Q: The target is thioredoxin from Helicobacter pylori.

Target sequence: MSHYIELTEENFESTIKKGVALVDFWAPWCGPCKMLSPVIDELASEYEGKAKICKVNTDEQEELSAKFGIRSIPTLLFTKDGEVVHQLVGVQTKVALKEQLNKLLG

Starting minibinder sequence: MEEVVEKLYEYYNELKDKGSDIEEMVDLLRDKVKELMGTDNVDYEFEEYKLAGRDLYVISYDLKDGIAFFFQIDKETYEVFVDWGVENQ

This is the structural model for those sequences.
């Protein structure tokens, strides 16, 4: 059972307004995104109550994706209190993602 | 694999700079993957998708053992993102 939050234009701002979030921009046609998906699922479980682990389907959220300047996928945004504070592009290891999350959580 | 990705990125930009069209690039990049990886066994998929309001060419070059190289190319500017991975198990 995955604990990630599906983000849309409607819930994006309120979801990331407070605390630390990781936002995975992806699409069904994106092979590397499929590689990353299990890692996102694990992080969602491990960080429940600590950080919000989120996904944006770029096929469904074209304007939201354009607002954040997404040029390729996967792209991972790290936010703190509603602000983007870090970005990673391409497939990432679980270790790299945890290190960045833990850094933001203090 | 990061060295291979960097060499593919450099070669792509050489092709772009000399004005290769996308169909020629698909074939030439396939040959470059074969050269860099030392194998003739490279399959590919070539599709078109939209991302954040931009139209993309998307090319996947698939090797045995599950290794793949991915190109996301902006149709208008020919800006490229190159990545690699291992296919889902």
């Amino acid at each position: 059972m995955s604990h990630y939050i599906e983000l849309t234009e409607e819930n994006f701002e309120s979801t990331i307004k407070k605390g630390v979030a990781l936002v995975d921009f992806w699409a069904p046609w994106c092979g590397p995104c499929k590689m990353l998906s299990p890692v996102i699922d694990e992080l969602a479980s491990e960080y429940e109550g600590k950080a919000k682990i989120c996904k944006v389907n770029t096929d469904e959220q074209e304007e939201l994706s354009a607002k954040f300047g997404i040029r390729s996928i996967p792209t991972l945004l790290f936010t703190k209190d509603g602000e983007v504070v870090h970005q990673l592009v391409g497939v990432q290891t679980k270790v790299a993602l945890k290190e960045q999350l833990n850094k933001l959580l203090g | 694999m990061e060295e291979v990705v960097e060499k593919l990125y450099e070669y792509y930009n050489e092709l772009k700079d000399k004005g290769s069209d996308i169909e020629e690039m698909v074939d030439l990049l396939r040959d470059k993957v074969k050269e860099l990886m030392g194998t003739d066994n490279v399959d590919y998929e070539f599709e078109e998708y939209k991302l954040a309001g931009r139209d993309l060419y998307v090319i996947s070059y698939d090797l045995k053992d599950g290794i793949a190289f991915f190109f996301q190319i902006d149709k208008e500017t020919y800006e490229v993102f190159v990545d690699w991975g291992v296919e889902n198990q």

A: All structures and binding changes discussed here are computed predictions, not laboratory measurements.

Q: What happens when the binder takes Y49K and F81A?

A: Y49 rests against target W29, and F81 covers target S72, V89 and G90. Predicted binding is improved, and this variant becomes the parent sequence. K49 still lies against W29, A81 only grazes S72, and binder D83 gains packing against target V91. Removing the ring may let that strand settle differently, but neither swap is tested alone.

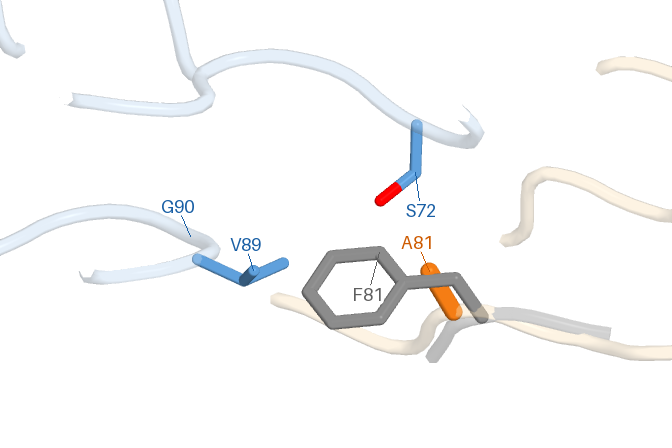
F81A is shown by target S72, V89 and G90, with the old side chain gray, the new one orange and target residues blue. These views use one predicted model apiece and draw its polar contacts as dashes; the text counts only contacts that most of the models share.

Q: What about Y12A with K50R?

A: Y12, in the binder's first helix, has no steady target contact, while K50 skims target W29, D59 and E62. The pair is predicted to be tolerated, but is not kept. R50 forms a salt bridge with E62 and binder Q72 reaches W29, without evident benefit.

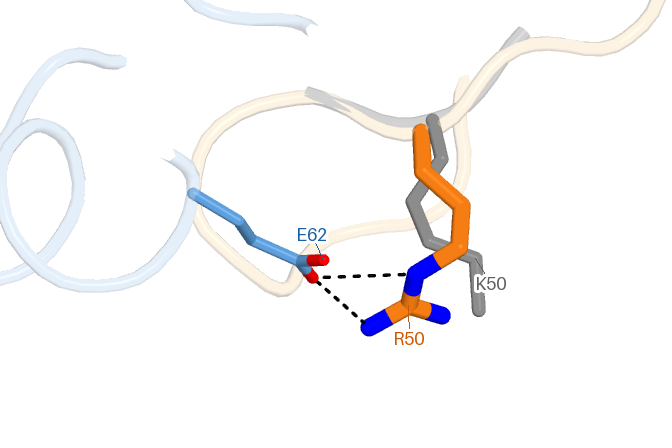
K50R is shown beside target E62.

Q: How do E79D, D83Y and V86I fare?

A: All sit on the binder's fourth strand. E79 pairs with target R71, D83 touches target P32 and V91 and hydrogen-bonds to the latter's backbone, and V86 grazes target M35. Predicted binding is unchanged, so the parent sequence stays. D79 keeps the salt bridge, while Y83 meets target P32, V89 and G90 and hydrogen-bonds to target S72, perhaps an even trade.

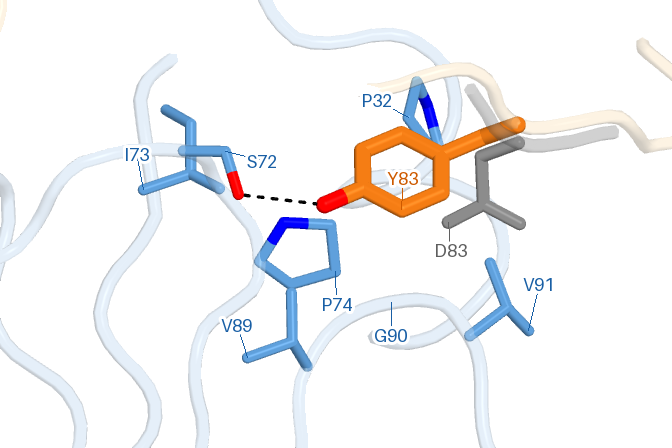
D83Y is shown among target P32, S72, V89, G90 and V91.

Q: And G53K together with D83M?

A: G53, in a binder loop, makes a backbone hydrogen bond to target E62, and D83 contacts target P32 and V91. This variant is predicted to be severely damaging and is dropped. No reliable bound arrangement emerges, so there are no new contacts to interpret. The loop may accommodate lysine poorly, but the two effects cannot be separated here.

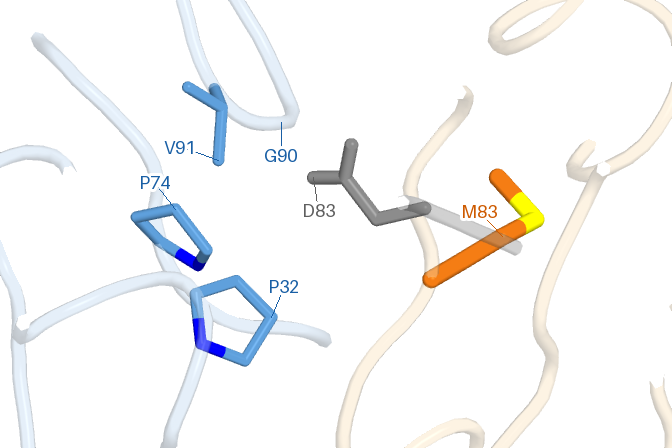
D83M is shown with target P32, P74, G90 and V91.

Q: What do E6K, K18E and K50R do?

A: E6 and K18 are helix residues without steady target contacts, and K50 only brushes the target. The swaps are predicted to be harmless, and none is adopted. R50 again pairs with target E62 and binder Q72 again meets target W29, with no net gain.

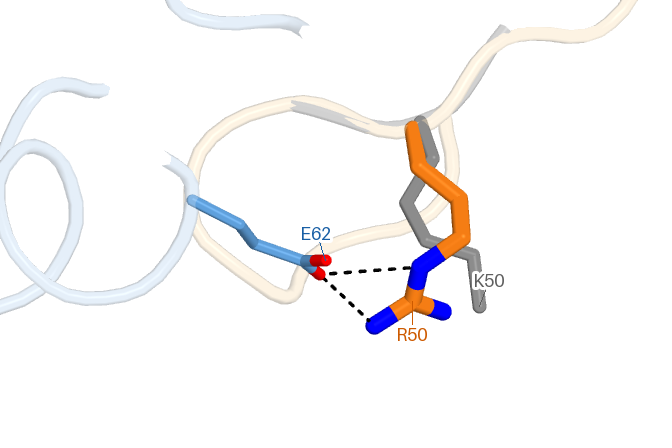
K50R appears next to target E62.

Q: What comes of G53N, Q72I and G85M?

A: G53 bonds to target E62, and G85 grazes target M35. Q72, on the binder's third strand, lies against target S72 and hydrogen-bonds to the backbone of target I73. The variant slightly underperforms in silico and is set aside. N53 keeps its backbone bond, I72 touches target W29 and S72, and M85 covers target G31, P32 and M35. Isoleucine cannot supply glutamine's side-chain hydrogen bond, a loss that may outweigh the added packing.

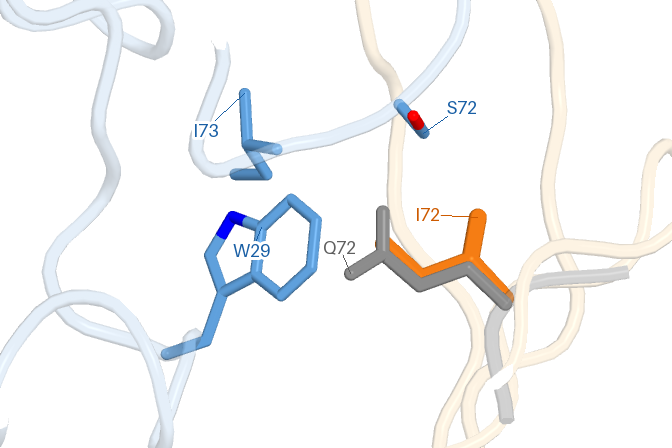
Q72I is shown with target W29, S72 and I73.

Q: How about S20K, D21S and V86K?

A: Binder loop residues S20 and D21 make no lasting target contact, and V86 just reaches target M35. Predicted binding is unchanged, and the parent sequence stands. K86 remains marginal to the interface, and binder A52 loses its contact with target I70 at no apparent cost.

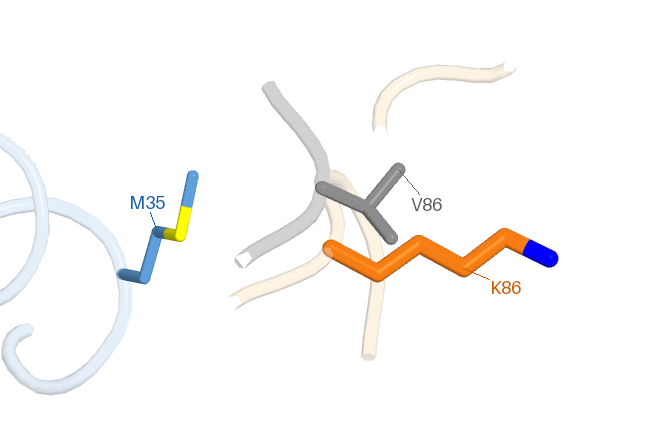
V86K is shown near target M35.

Q: What if K50R comes with E6Q and T77D?

A: K50 lightly touches target W29, D59 and E62, while E6 and the loop residue T77 have no steady partners there. The combination is predicted to be slightly advantageous and becomes the parent sequence. R50 pairs with E62, and D77 with target R71, which loses its salt bridge to binder E79 and its backbone bond to binder R54. The new charge pairs may narrowly outweigh those losses, though K50R brings no gain in the earlier variants.

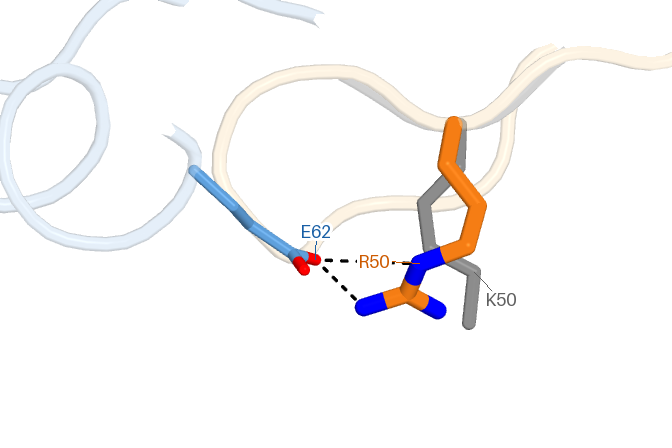
K50R is drawn alongside target E62.

Q: What happens on reverting two positions with D77T and A81F?

A: D77 pairs with target R71, and A81 hardly reaches target S72. The reversions are predicted to be tolerated, but are not retained. F81 again covers target S72, V89 and G90. R71 loses its salt bridges to binder positions 74 and 77, while binder R54 bonds to the backbone of target I70 and R71. These gains and losses plausibly cancel.

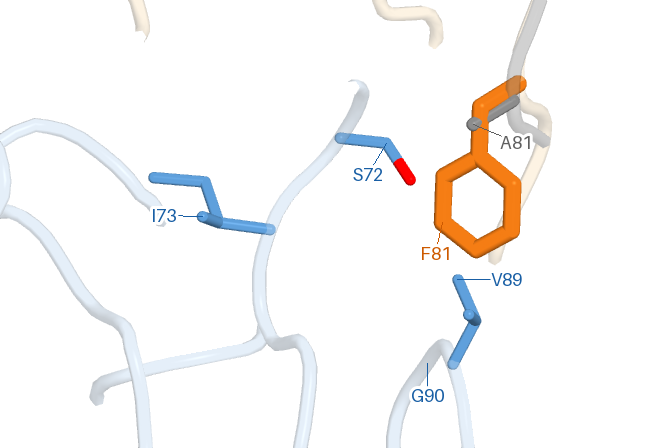
A81F is shown with target S72, I73, V89 and G90.

Q: And R50H with V86F?

A: R50 has its salt bridge to target E62, and V86 skims target M35. Predicted binding is unchanged, as is the parent sequence. H50 touches and hydrogen-bonds to E62, and F86 leans on M35. A hydrogen bond may suffice at position 50, or the new ring may compensate.

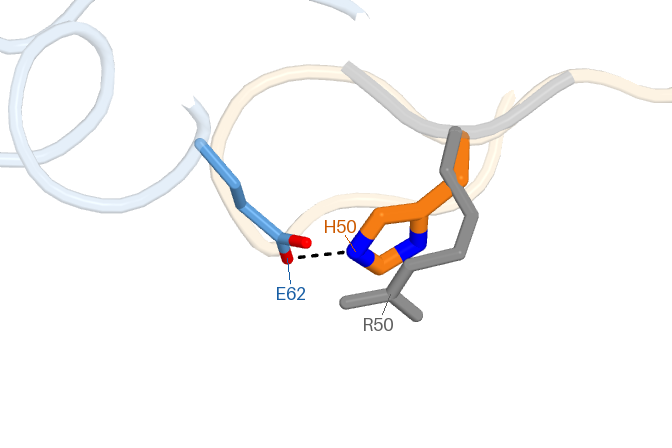
R50H is shown beside target E62.

Q: How do K49R, R54P and A68S turn out?

A: K49 lies against target W29, R54 lies against target R71 despite their like charges, and A68 has no steady target contact. Predicted binding is sharply reduced, and the variant is discarded. R49 and P54 keep those neighbours and S68 grazes target M35, but binder R50 loses its salt bridge, and binder A52 shifts from target A66 and I70 toward target E62. Proline lacks a backbone NH and may distort the second strand and adjoining loop, although it is not tested alone.

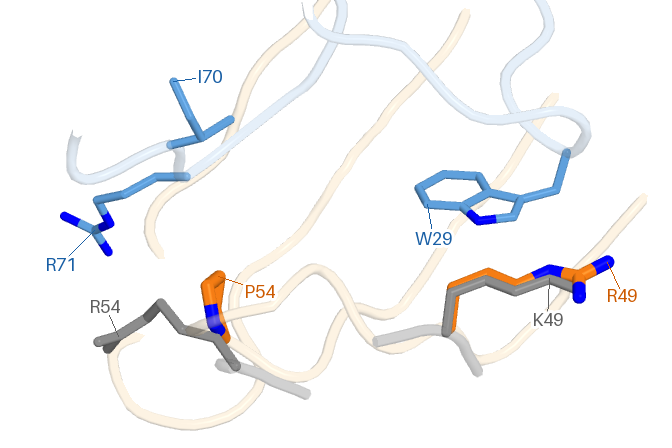
R54P and K49R are shown with target W29, I70 and R71.

Q: What does D83M do when paired with V86N?

A: D83 touches target P32 and V91 and bonds to the V91 backbone, while V86 brushes target M35. This variant outperforms the parent sequence in silico and replaces it. M83 nestles against target P32, I73 and G90, binder F70 gains contact with M35, and N86 stays peripheral. Methionine's flexible, nonpolar chain probably suits this hydrophobic patch better than a charge does. That also points to G53K, or that particular pairing, as the earlier problem.

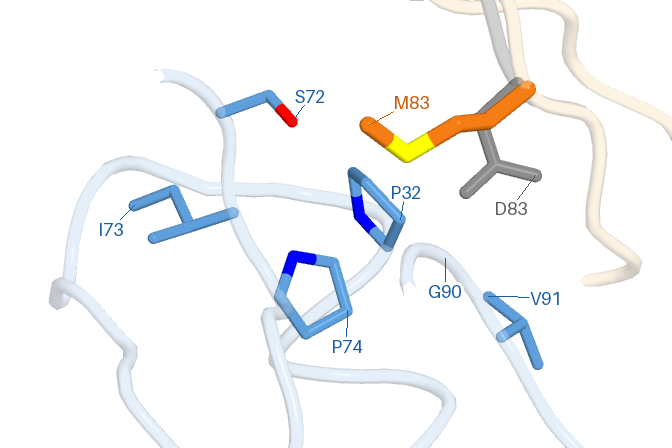
D83M is shown among target P32, I73, G90 and V91.

Q: What about L51I and M83W?

A: L51, on the binder's first strand, contacts target T58 and the stretch from I70 to I73. M83 contacts target P32, I73 and G90. The pair is predicted to be very harmful and is rejected. I51 trades target T58 and R71 for W29, while W83 adds target S72 and V89. Touching more residues need not mean fitting better, and the rigid indole may be too bulky here, though L51I could contribute.

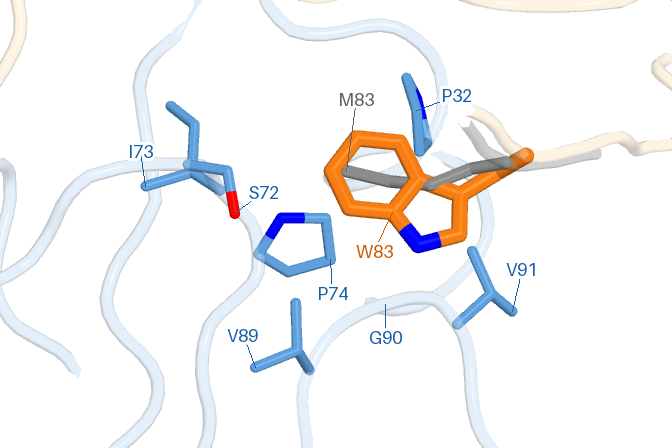
M83W is shown with target P32, S72, I73, V89 and G90.

Q: How does Q72I fare alongside N86L?

A: Binder Q72 rests on target S72 and I73 and bonds to the I73 backbone, while N86 grazes target M35. Predicted binding is greatly reduced, so neither swap is kept. I72 scarcely reaches I73, L86 remains marginal, and binder M83 loses target I73 and G90, although binder Q89 now meets M35. Both variants carrying Q72I lose ground, suggesting that glutamine's hydrogen bond helps seat the binder.

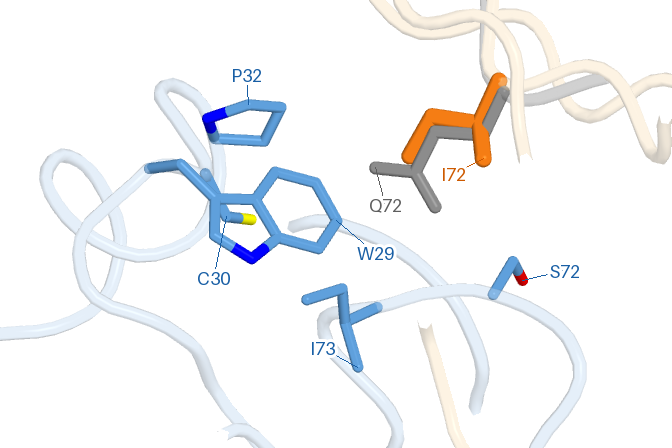
Q72I is drawn with target W29, C30, P32, S72 and I73.

Q: And D62Y with I67T?

A: These binder residues, on the second and third strands, have no steady target contact. The swaps are predicted to be harmless and are not carried forward. Neither replacement engages the target, which probably explains the result.

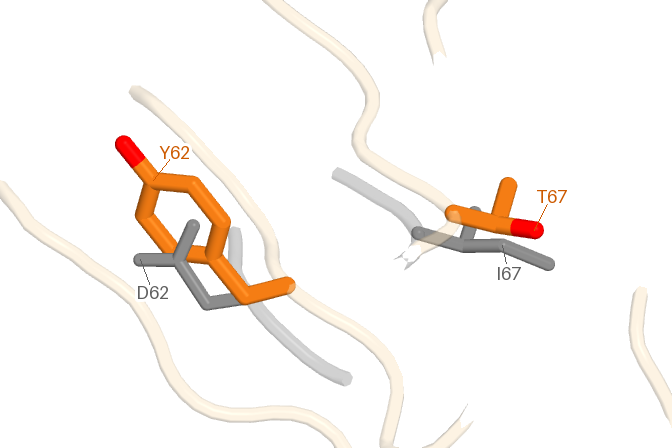
D62Y and I67T are shown, with no target residue close enough to draw.

Q: What follows from E79Q and M83H?

A: E79 now only brushes target R71, while M83 sits against target P32, I73 and G90. The variant is predicted to be damaging, and the parent sequence stays. Q79 gains packing and a hydrogen bond with R71, but H83 loses I73. The more polar, less flexible histidine may match this patch poorly.

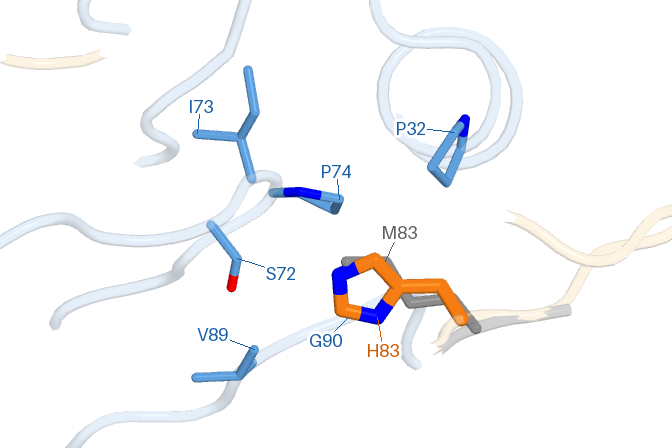
M83H is shown near target P32, I73 and G90.

Q: What about E10D with E79D?

A: E10, in the binder's first helix, has no lasting target contact, and E79 just reaches target R71. Predicted binding is unchanged, and the swaps are left behind. D79 forms a salt bridge with R71, which may add little because binder D74 and D77 already pair with that arginine.

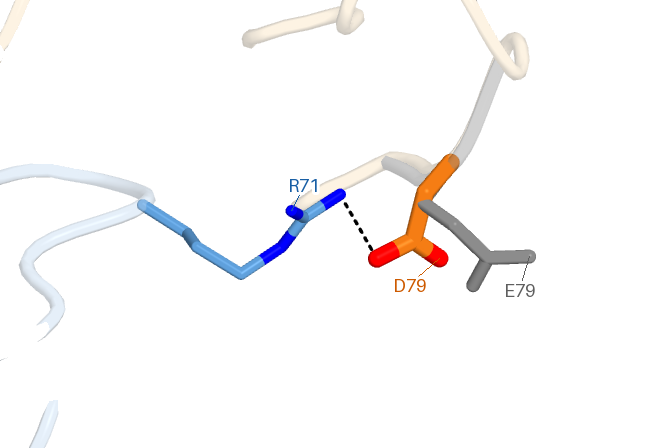
E79D is shown beside target R71.

Q: How do M83D and N86K compare with the parent sequence?

A: M83 contacts target P32, I73 and G90, and N86 skims target M35. The variant slightly underperforms in silico and is not adopted. D83 regains its bond to the backbone of target V91 but lacks the I73 contact, and K86 stays peripheral. This fits a modest preference for nonpolar packing at position 83.

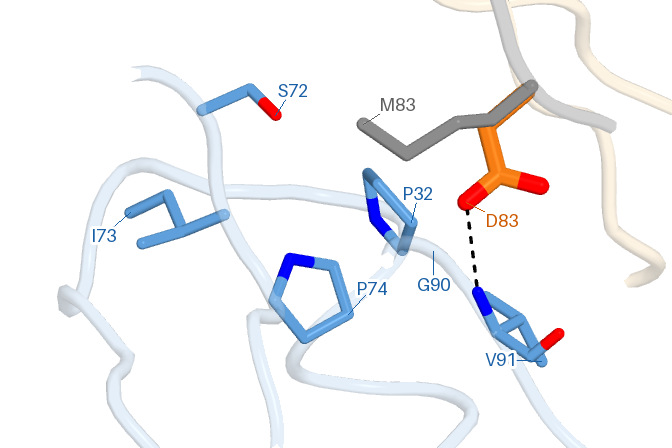
M83D is shown with target P32, I73, G90 and V91.

Q: What happens with L51I and D77Q?

A: L51 touches target T58 and I70 through I73, and D77 pairs with target R71. The swaps are predicted to be tolerated, without displacing the parent sequence. I51 again shifts toward target W29, and Q77 gives up the salt bridge. Binder R54 gains backbone bonds to target I70 and R71, perhaps offsetting contacts lost by binder A52, G53 and M83. Since isoleucine is acceptable here, M83W is the likelier cause of the large drop when it accompanies L51I.

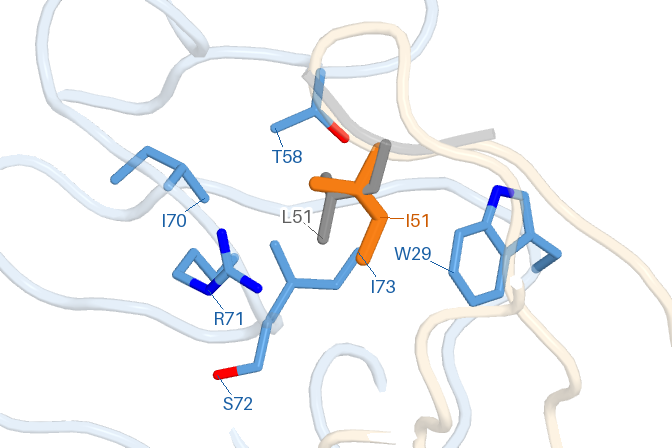
L51I is shown among target W29, T58, I70, R71, S72 and I73.

Q: Which design comes out best overall?

A: It carries E6Q, Y49K, K50R, T77D, F81A, D83M and V86N. Its predicted binding is greatly improved over the start, and its interface is modelled with confidence.

Final sequence: MEEVVQKLYEYYNELKDKGSDIEEMVDLLRDKVKELMGTDNVDYEFEEKRLAGRDLYVISYDLKDGIAFFFQIDKEDYEVAVMWGNENQ

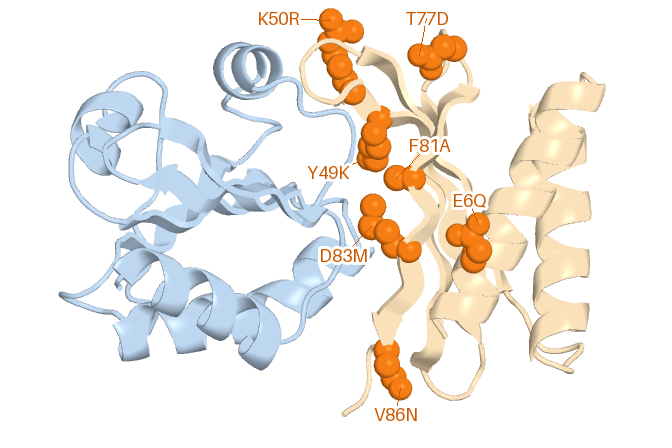
The whole final complex is shown with the target pale blue, the binder pale orange and side chains that differ from the start as orange spheres.

Q: What does this target want from a binder?

A: The predictions favor a sheet that combines nonpolar packing with well-placed hydrogen bonds, though every variant mixes swaps, so individual roles are inferred. At binder position 83 they favor methionine against target P32, I73 and G90, and at 72 a glutamine bonding to the I73 backbone. Position 51 suits leucine or isoleucine against the target's I70 to I73 loop. Binder K49 and V58 cover target W29, binder F70 covers target G31, P32 and M35, and binder A52 meets target S65, A66 and I70, although V58, F70 and A52 are never varied.

Around that core, the best design places arginine at 50 opposite target E62 and acidic residues near target R71, but these salt bridges appear replaceable. Position 81 accepts alanine or phenylalanine, and swaps at 86 or away from the interface seem to matter little. The predictions argue against tryptophan or histidine at 83, isoleucine at 72, lysine at 53 and proline at 54.